The target was a bacterial protein annotated as an enoyl-CoA hydratase/carnithine racemase. The site combined a few strands, the neighboring loops and a helical stretch, with many charged side chains around some exposed hydrophobic ones.

Target sequence: MSSSFGADAYSLKTIRVEVAKGVAWAIFENPPINLVDEAMKKDLVQFLDQVADDDAVRVIVFESADPDFFLAHLDVTGGASTPSNPPFSVAIAQRLARLPKVSIAKIAGRARGAGSEIALACDMRFASLERAILGQPEVAVGLFPGGGGIQRLPRLIGRGRSLEVILGADDFPASVAERYGWVNRALPDAELDLFVDQLACRIASFPAEALATAKKLVDKISLPDDAVLAAENRLFWQAMANPEARRRLQRMLEDGLQTRGRVEKNLGWAIAGSGGDR

Starting minibinder, 92 residues: DDDDDDDDDDDDDYALRRHRRYVERRFDDYQERRRRGDVDDEDDRLIVEFLYRYLLFADRRGTLDPDQIDRYRRVLEGSPSFREYRRRYRRR

All structures and binding outcomes here were predictions, with no measured affinities behind them.

The binder initially lay with its first helix across target Trp25, Glu63 and Asp197, while its second helix reached target Ala190 and Glu191. Each variant was compared with the best design at that point, which I call the parent sequence.

The first variant modeled was Tyr22Phe with Arg53Glu, and it appeared to impair binding severely. Binder Tyr22 had hydrogen-bonded to target Glu63 and Lys106, and binder Arg53 had formed a salt bridge with target Glu191. Afterward, the binder could not be placed reliably. Removing the hydroxyl and putting an acid beside Glu191 were both plausible causes.

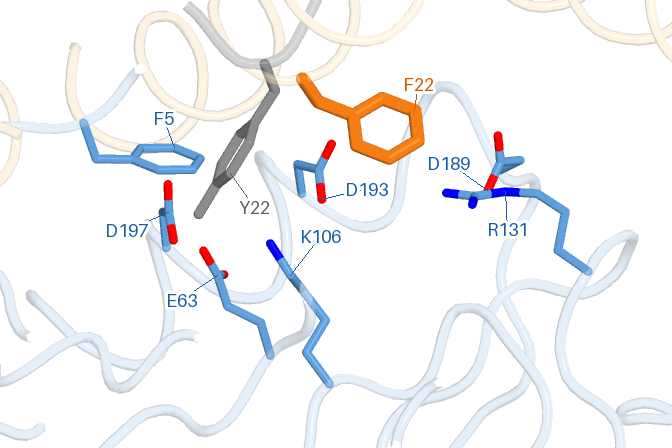
Tyr22Phe overlaid on the parent pose near target Glu63 and Lys106, with the old side chain gray, the new one orange and target residues blue. Each close-up shows one of several predicted models, with close polar atoms joined by dashes; the text counts only contacts that most of the models share.

Next assessed was Tyr14Phe with Phe57Tyr, whose predicted binding was on par with that of the parent sequence. Binder Phe14 kept the tyrosine's contacts with target Ala20, Lys21 and Trp25 and added Cys201, while either ring at binder position 57 rested on target Leu194. Neither hydroxyl seemed to matter much, and the mutations were not kept.

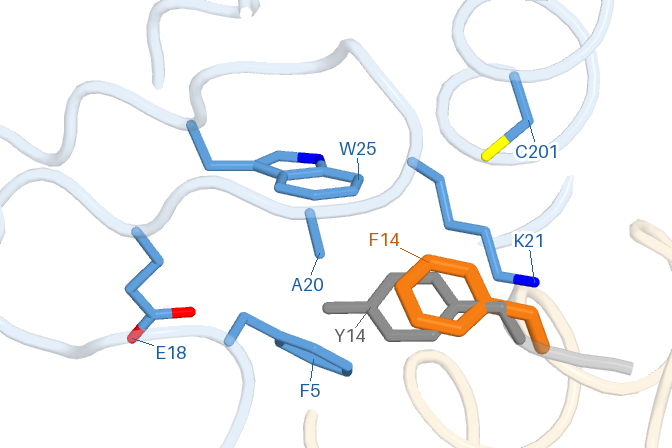
Tyr14Phe beside target Ala20, Lys21, Trp25 and Cys201.

With Tyr14Ser and Arg26Glu in place, predicted binding fell steeply, and no dependable complex emerged. Serine was probably too small to cover the patch around target Trp25. Binder Arg26 had sat between target Arg131 and Asp189, so reversing its charge could have relieved one repulsion while creating another. Either mutation could have been responsible.

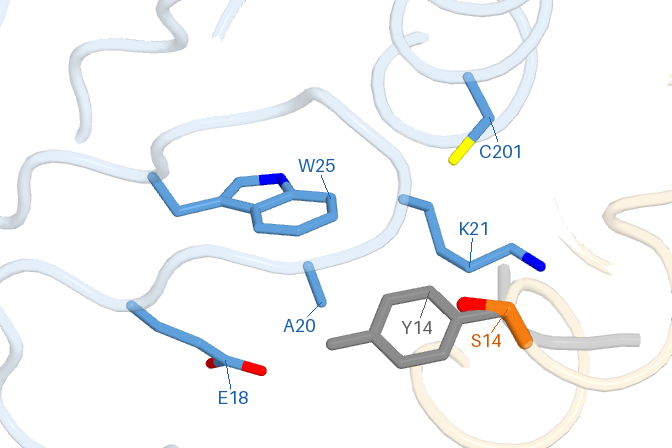
Tyr14Ser overlaid on the parent pose near target Ala20, Lys21 and Trp25.

My reading of the prediction for Arg21Thr with Leu46Arg was that it weakened binding. Binder Arg21 had touched target Phe5 and paired with Glu18, and binder Leu46 had leaned on target Glu130. Threonine has a shorter reach and suits helices less well, but the variant's placement was too uncertain to identify a cause.

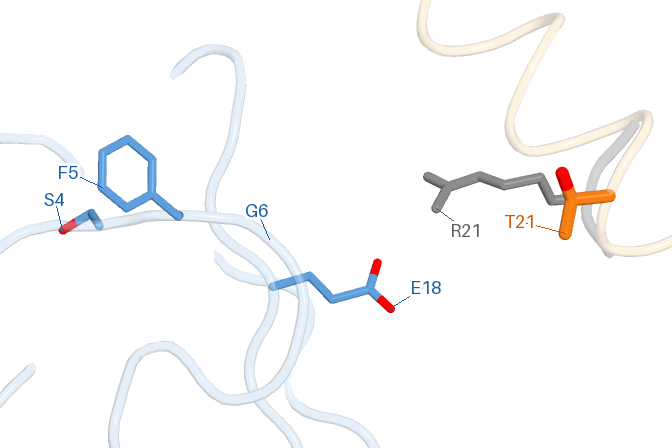
Arg21Thr near target Phe5 and Glu18.

Against the target, Asp11Glu with Arg21Leu was predicted to perform about as well as the parent sequence, which was retained. The salt bridges from these positions to target Lys21 and Glu18 disappeared, but their contacts with target Cys201 and Phe5 survived, and binder Tyr14 now reached Phe5 too. Those bridges were apparently dispensable, or the added packing compensated.

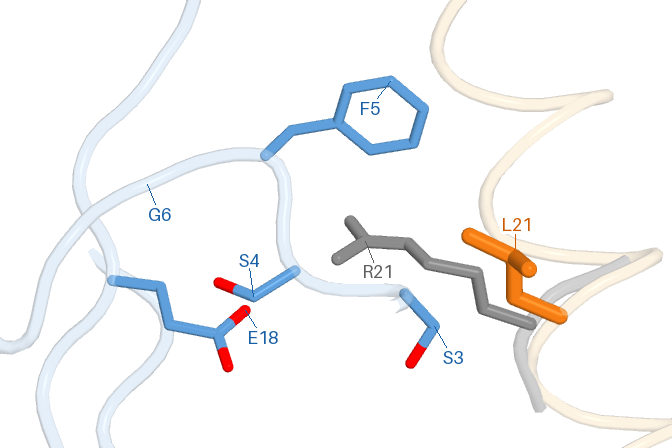
Arg21Leu near target Phe5 and Glu18.

Tyr14Asn and Arg25Pro were modeled together and appeared to damage binding badly, leaving no trustworthy pose. Asparagine removed the binder's ring from target Trp25. Binder Arg25 had lain against target Phe5, near the similarly charged Arg16. Any relief from that repulsion was presumably outweighed by the lost ring, a proline disrupting the helix, or both.

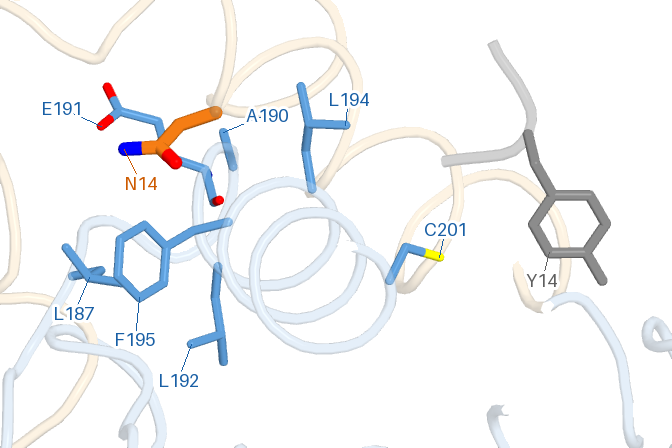
Tyr14Asn overlaid on the parent pose, with target Ala190, Leu194 and Cys201 among the residues drawn.

For Asp29Phe with Arg53Ala, computed binding was far stronger than that of the parent sequence. Binder Asp29 had made no lasting contact, whereas Phe29 settled on target Asp66 and Pro67. Binder Ala53 gave up the bridge to target Glu191 and only grazed Ala190.

The binder also shifted: its His19 gained a hydrogen bond to target Asp193, its Arg25 a salt bridge to Glu63, and its Arg26 a contact with Pro67. Binder Glu49 moved clear of target Glu130, though binder Leu16 and Phe50 lost some packing. Replacing an acid near an acidic loop with a ring that could lie on proline made chemical sense, but neither mutation was tested alone. Both were carried into the new parent sequence.

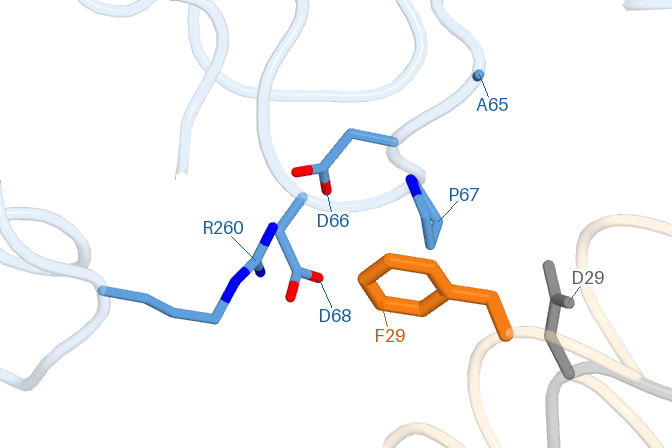
Asp29Phe beside target Asp66, Pro67 and Asp68.

With Tyr54Phe in place, predicted binding dropped sharply. In the shifted pose, binder Tyr54 had hydrogen-bonded to both the backbone and side chain of target Asp189. Phenylalanine kept only the contact with Ala190, and binder His19 lost its bond to target Asp193. New packing around target Leu194 did not compensate, suggesting that the hydroxyl helped hold the whole arrangement.

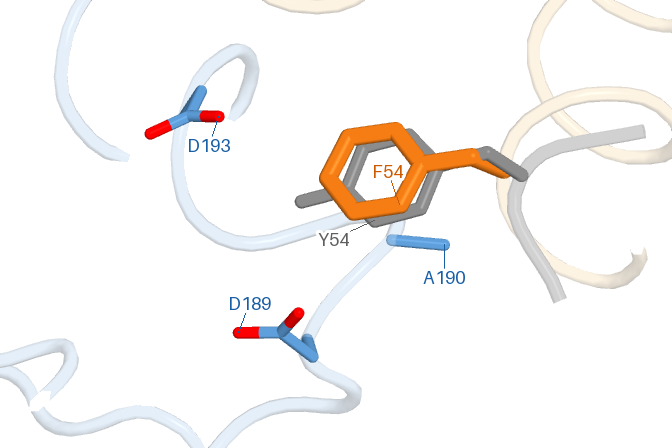
Tyr54Phe near target Asp189, Ala190 and Asp193.

Judging from the model, Arg18Ser greatly weakened binding. Binder Arg18 had rested on target Trp25 while forming salt bridges with Glu18, Glu63 and Asp197, despite the nearby Lys106. With serine, no reliable pose was found, probably because it offered neither the reach nor the charge for that acidic cluster.

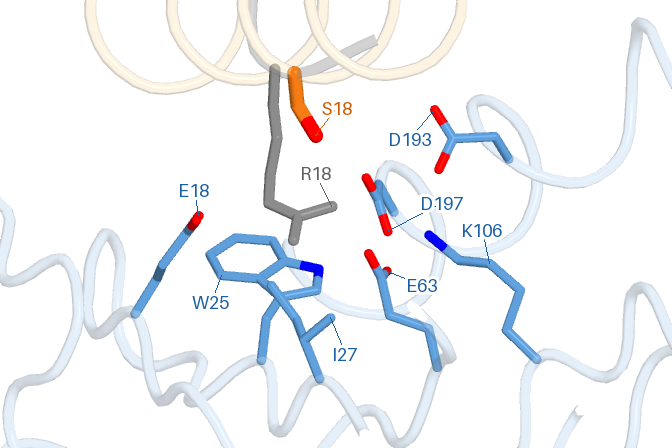
Arg18Ser overlaid on the parent pose near target Glu18, Trp25, Glu63 and Asp197.

The Leu16Phe variant was predicted to perform worse against the target than the parent sequence. Like leucine, the ring only brushed target Leu194. Elsewhere, binder Tyr14 gained a hydrogen bond to target Glu18, but binder Tyr30 lost its contact with target Pro67 and its hydrogen bond to Arg131, so the cost may have been indirect.

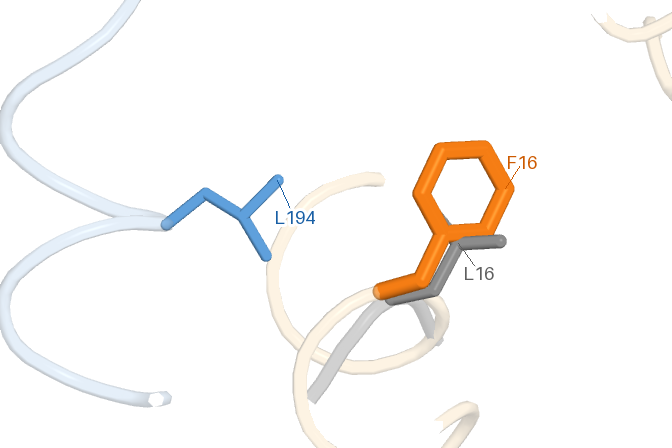
Leu16Phe near target Leu194.

Leu16Ala was modeled next, and it appeared to impair binding. The light contact with target Leu194 vanished, although binder Phe57 now reached that residue. Binder Tyr30 lost the same interactions as before, and binder Tyr54 lost its bond to the backbone of target Asp189. Since both larger and smaller replacements fared worse, leucine may have helped seat the helices.

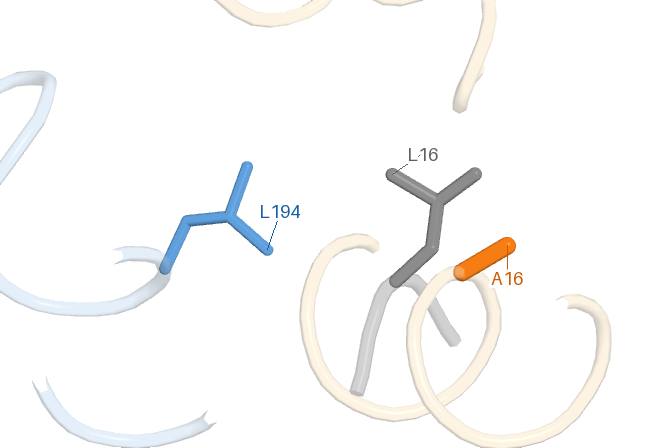
Leu16Ala near target Leu194.

When Arg18Val with Tyr54Leu was assessed, its expected binding was far weaker than that of the parent sequence, and its position on the target was unresolved. Valine could not bridge the acids around target Trp25, nor could leucine's side chain hydrogen-bond to target Asp189. This agreed with the single mutations at both positions.

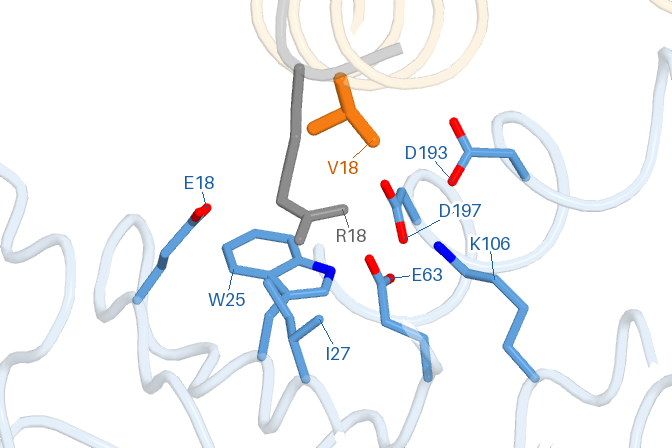
Arg18Val overlaid on the parent pose near target Glu18, Trp25, Glu63 and Asp197.

Once Tyr14Asn and Arg18Gln were introduced, predicted binding plunged, with no convincing complex. Both original binder residues had lain against target Trp25. The amides could still offer hydrogen bonds, but apparently could not stand in for the ring and the positive charge together.

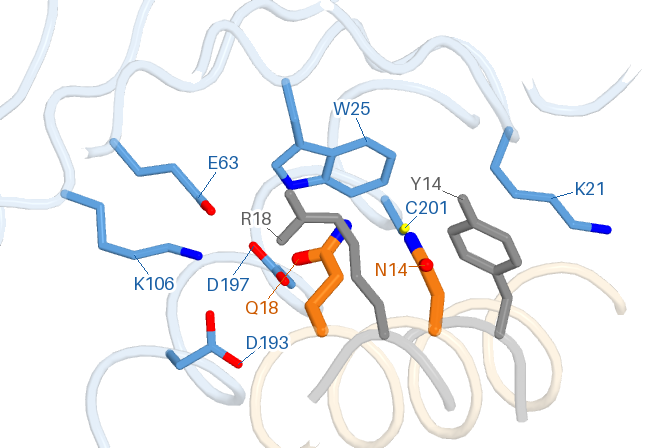
Arg18Gln and Tyr14Asn overlaid on the parent pose near target Lys21, Trp25, Glu63 and Asp197.

My reading of the Arg18Glu prediction was that binding weakened drastically. The binder again lacked a well-defined pose. In the old arrangement, glutamate would have faced target Glu18, Glu63 and Asp197, likely turning attraction into repulsion.

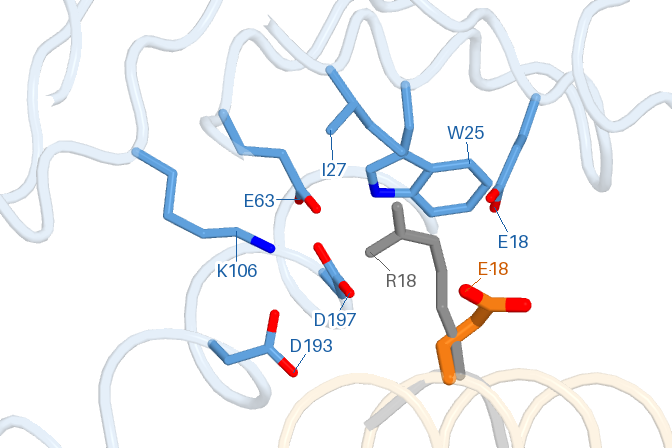
Arg18Glu overlaid on the parent pose near target Glu18, Glu63 and Asp197.

Against the target, Asp10Thr was predicted to perform better than the parent sequence, and it was carried forward. Binder Asp10, in the loop before the first helix, had no consistent partner, and threonine merely skimmed target Lys21. A distant salt bridge also appeared between binder Arg60 and target Glu191. The local contacts did not really explain the gain.

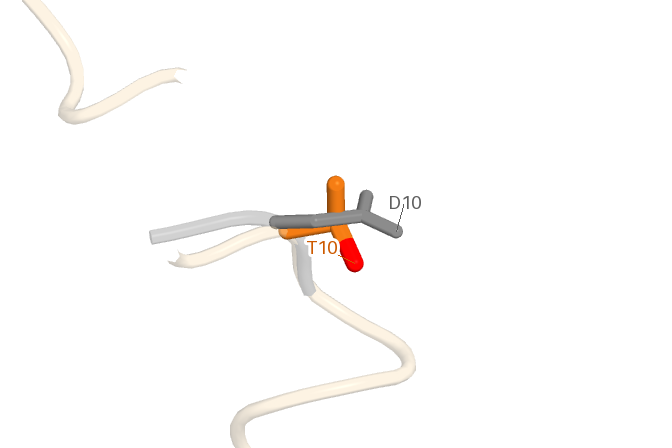
Asp10Thr, with no target residue close enough to be drawn.

His19Ser with Leu46Asn appeared, when modeled, to impair binding heavily. Binder His19 had hydrogen-bonded to target Asp193 and rested on Leu194, and serine did neither. Binder position 46 stayed peripheral, with asparagine grazing target Asp68 as well as Arg131. Binder Arg26 regained a bridge to target Asp189, while binder Tyr54 lost its packing and side-chain hydrogen bond there. I suspected the missing histidine, though the pair could not be separated.

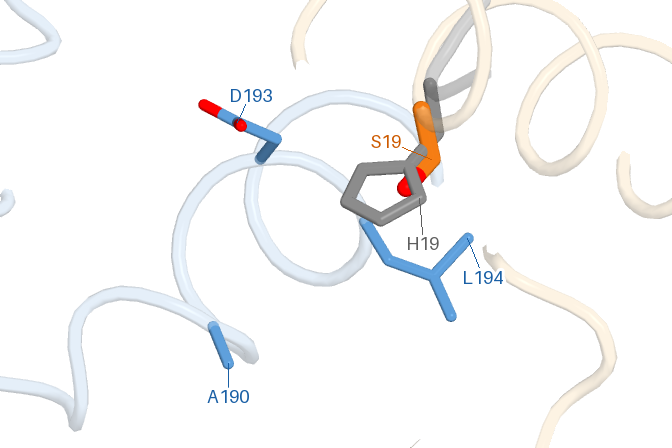
His19Ser near target Ala190, Asp193 and Leu194.

The best design overall carried Asp10Thr, Asp29Phe and Arg53Ala. It was predicted to bind far better than the start, with a confidently modeled interface.

Final sequence: DDDDDDDDDTDDDYALRRHRRYVERRFDFYQERRRRGDVDDEDDRLIVEFLYAYLLFADRRGTLDPDQIDRYRRVLEGSPSFREYRRRYRRR

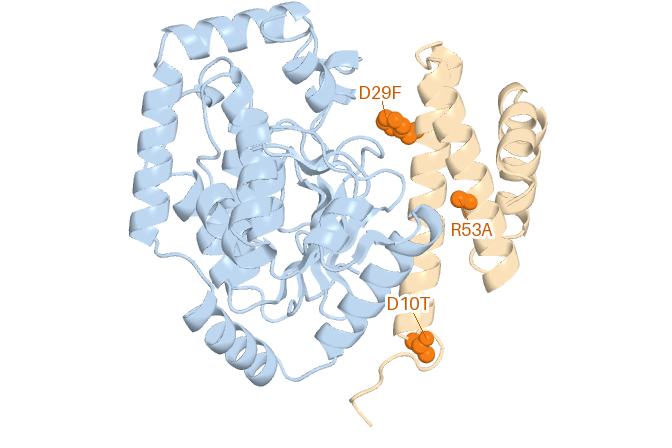
The whole final complex, with the target pale blue, the binder pale orange and side chains that differ from the start as orange spheres.

For this target, the predictions most clearly favored arginine at binder position 18, reaching over target Trp25 into the acidic cluster, and tyrosine at binder position 54, with its hydroxyl on target Asp189. Single mutations also supported leucine at binder position 16 and threonine over aspartate at 10. Paired mutations gave less direct support for an aromatic ring at 14, histidine at 19, tyrosine at 22, and phenylalanine at 29 against target Pro67 together with alanine at 53.

The predictions argued against neutral or acidic replacements for binder Arg18, removing the Tyr54 hydroxyl and resizing Leu16, and probably against small polar residues at 14 or proline within the first helix. The salt bridges from binder positions 11, 21 and 53 looked more negotiable, since each was lost in a variant predicted to bind about as well or better.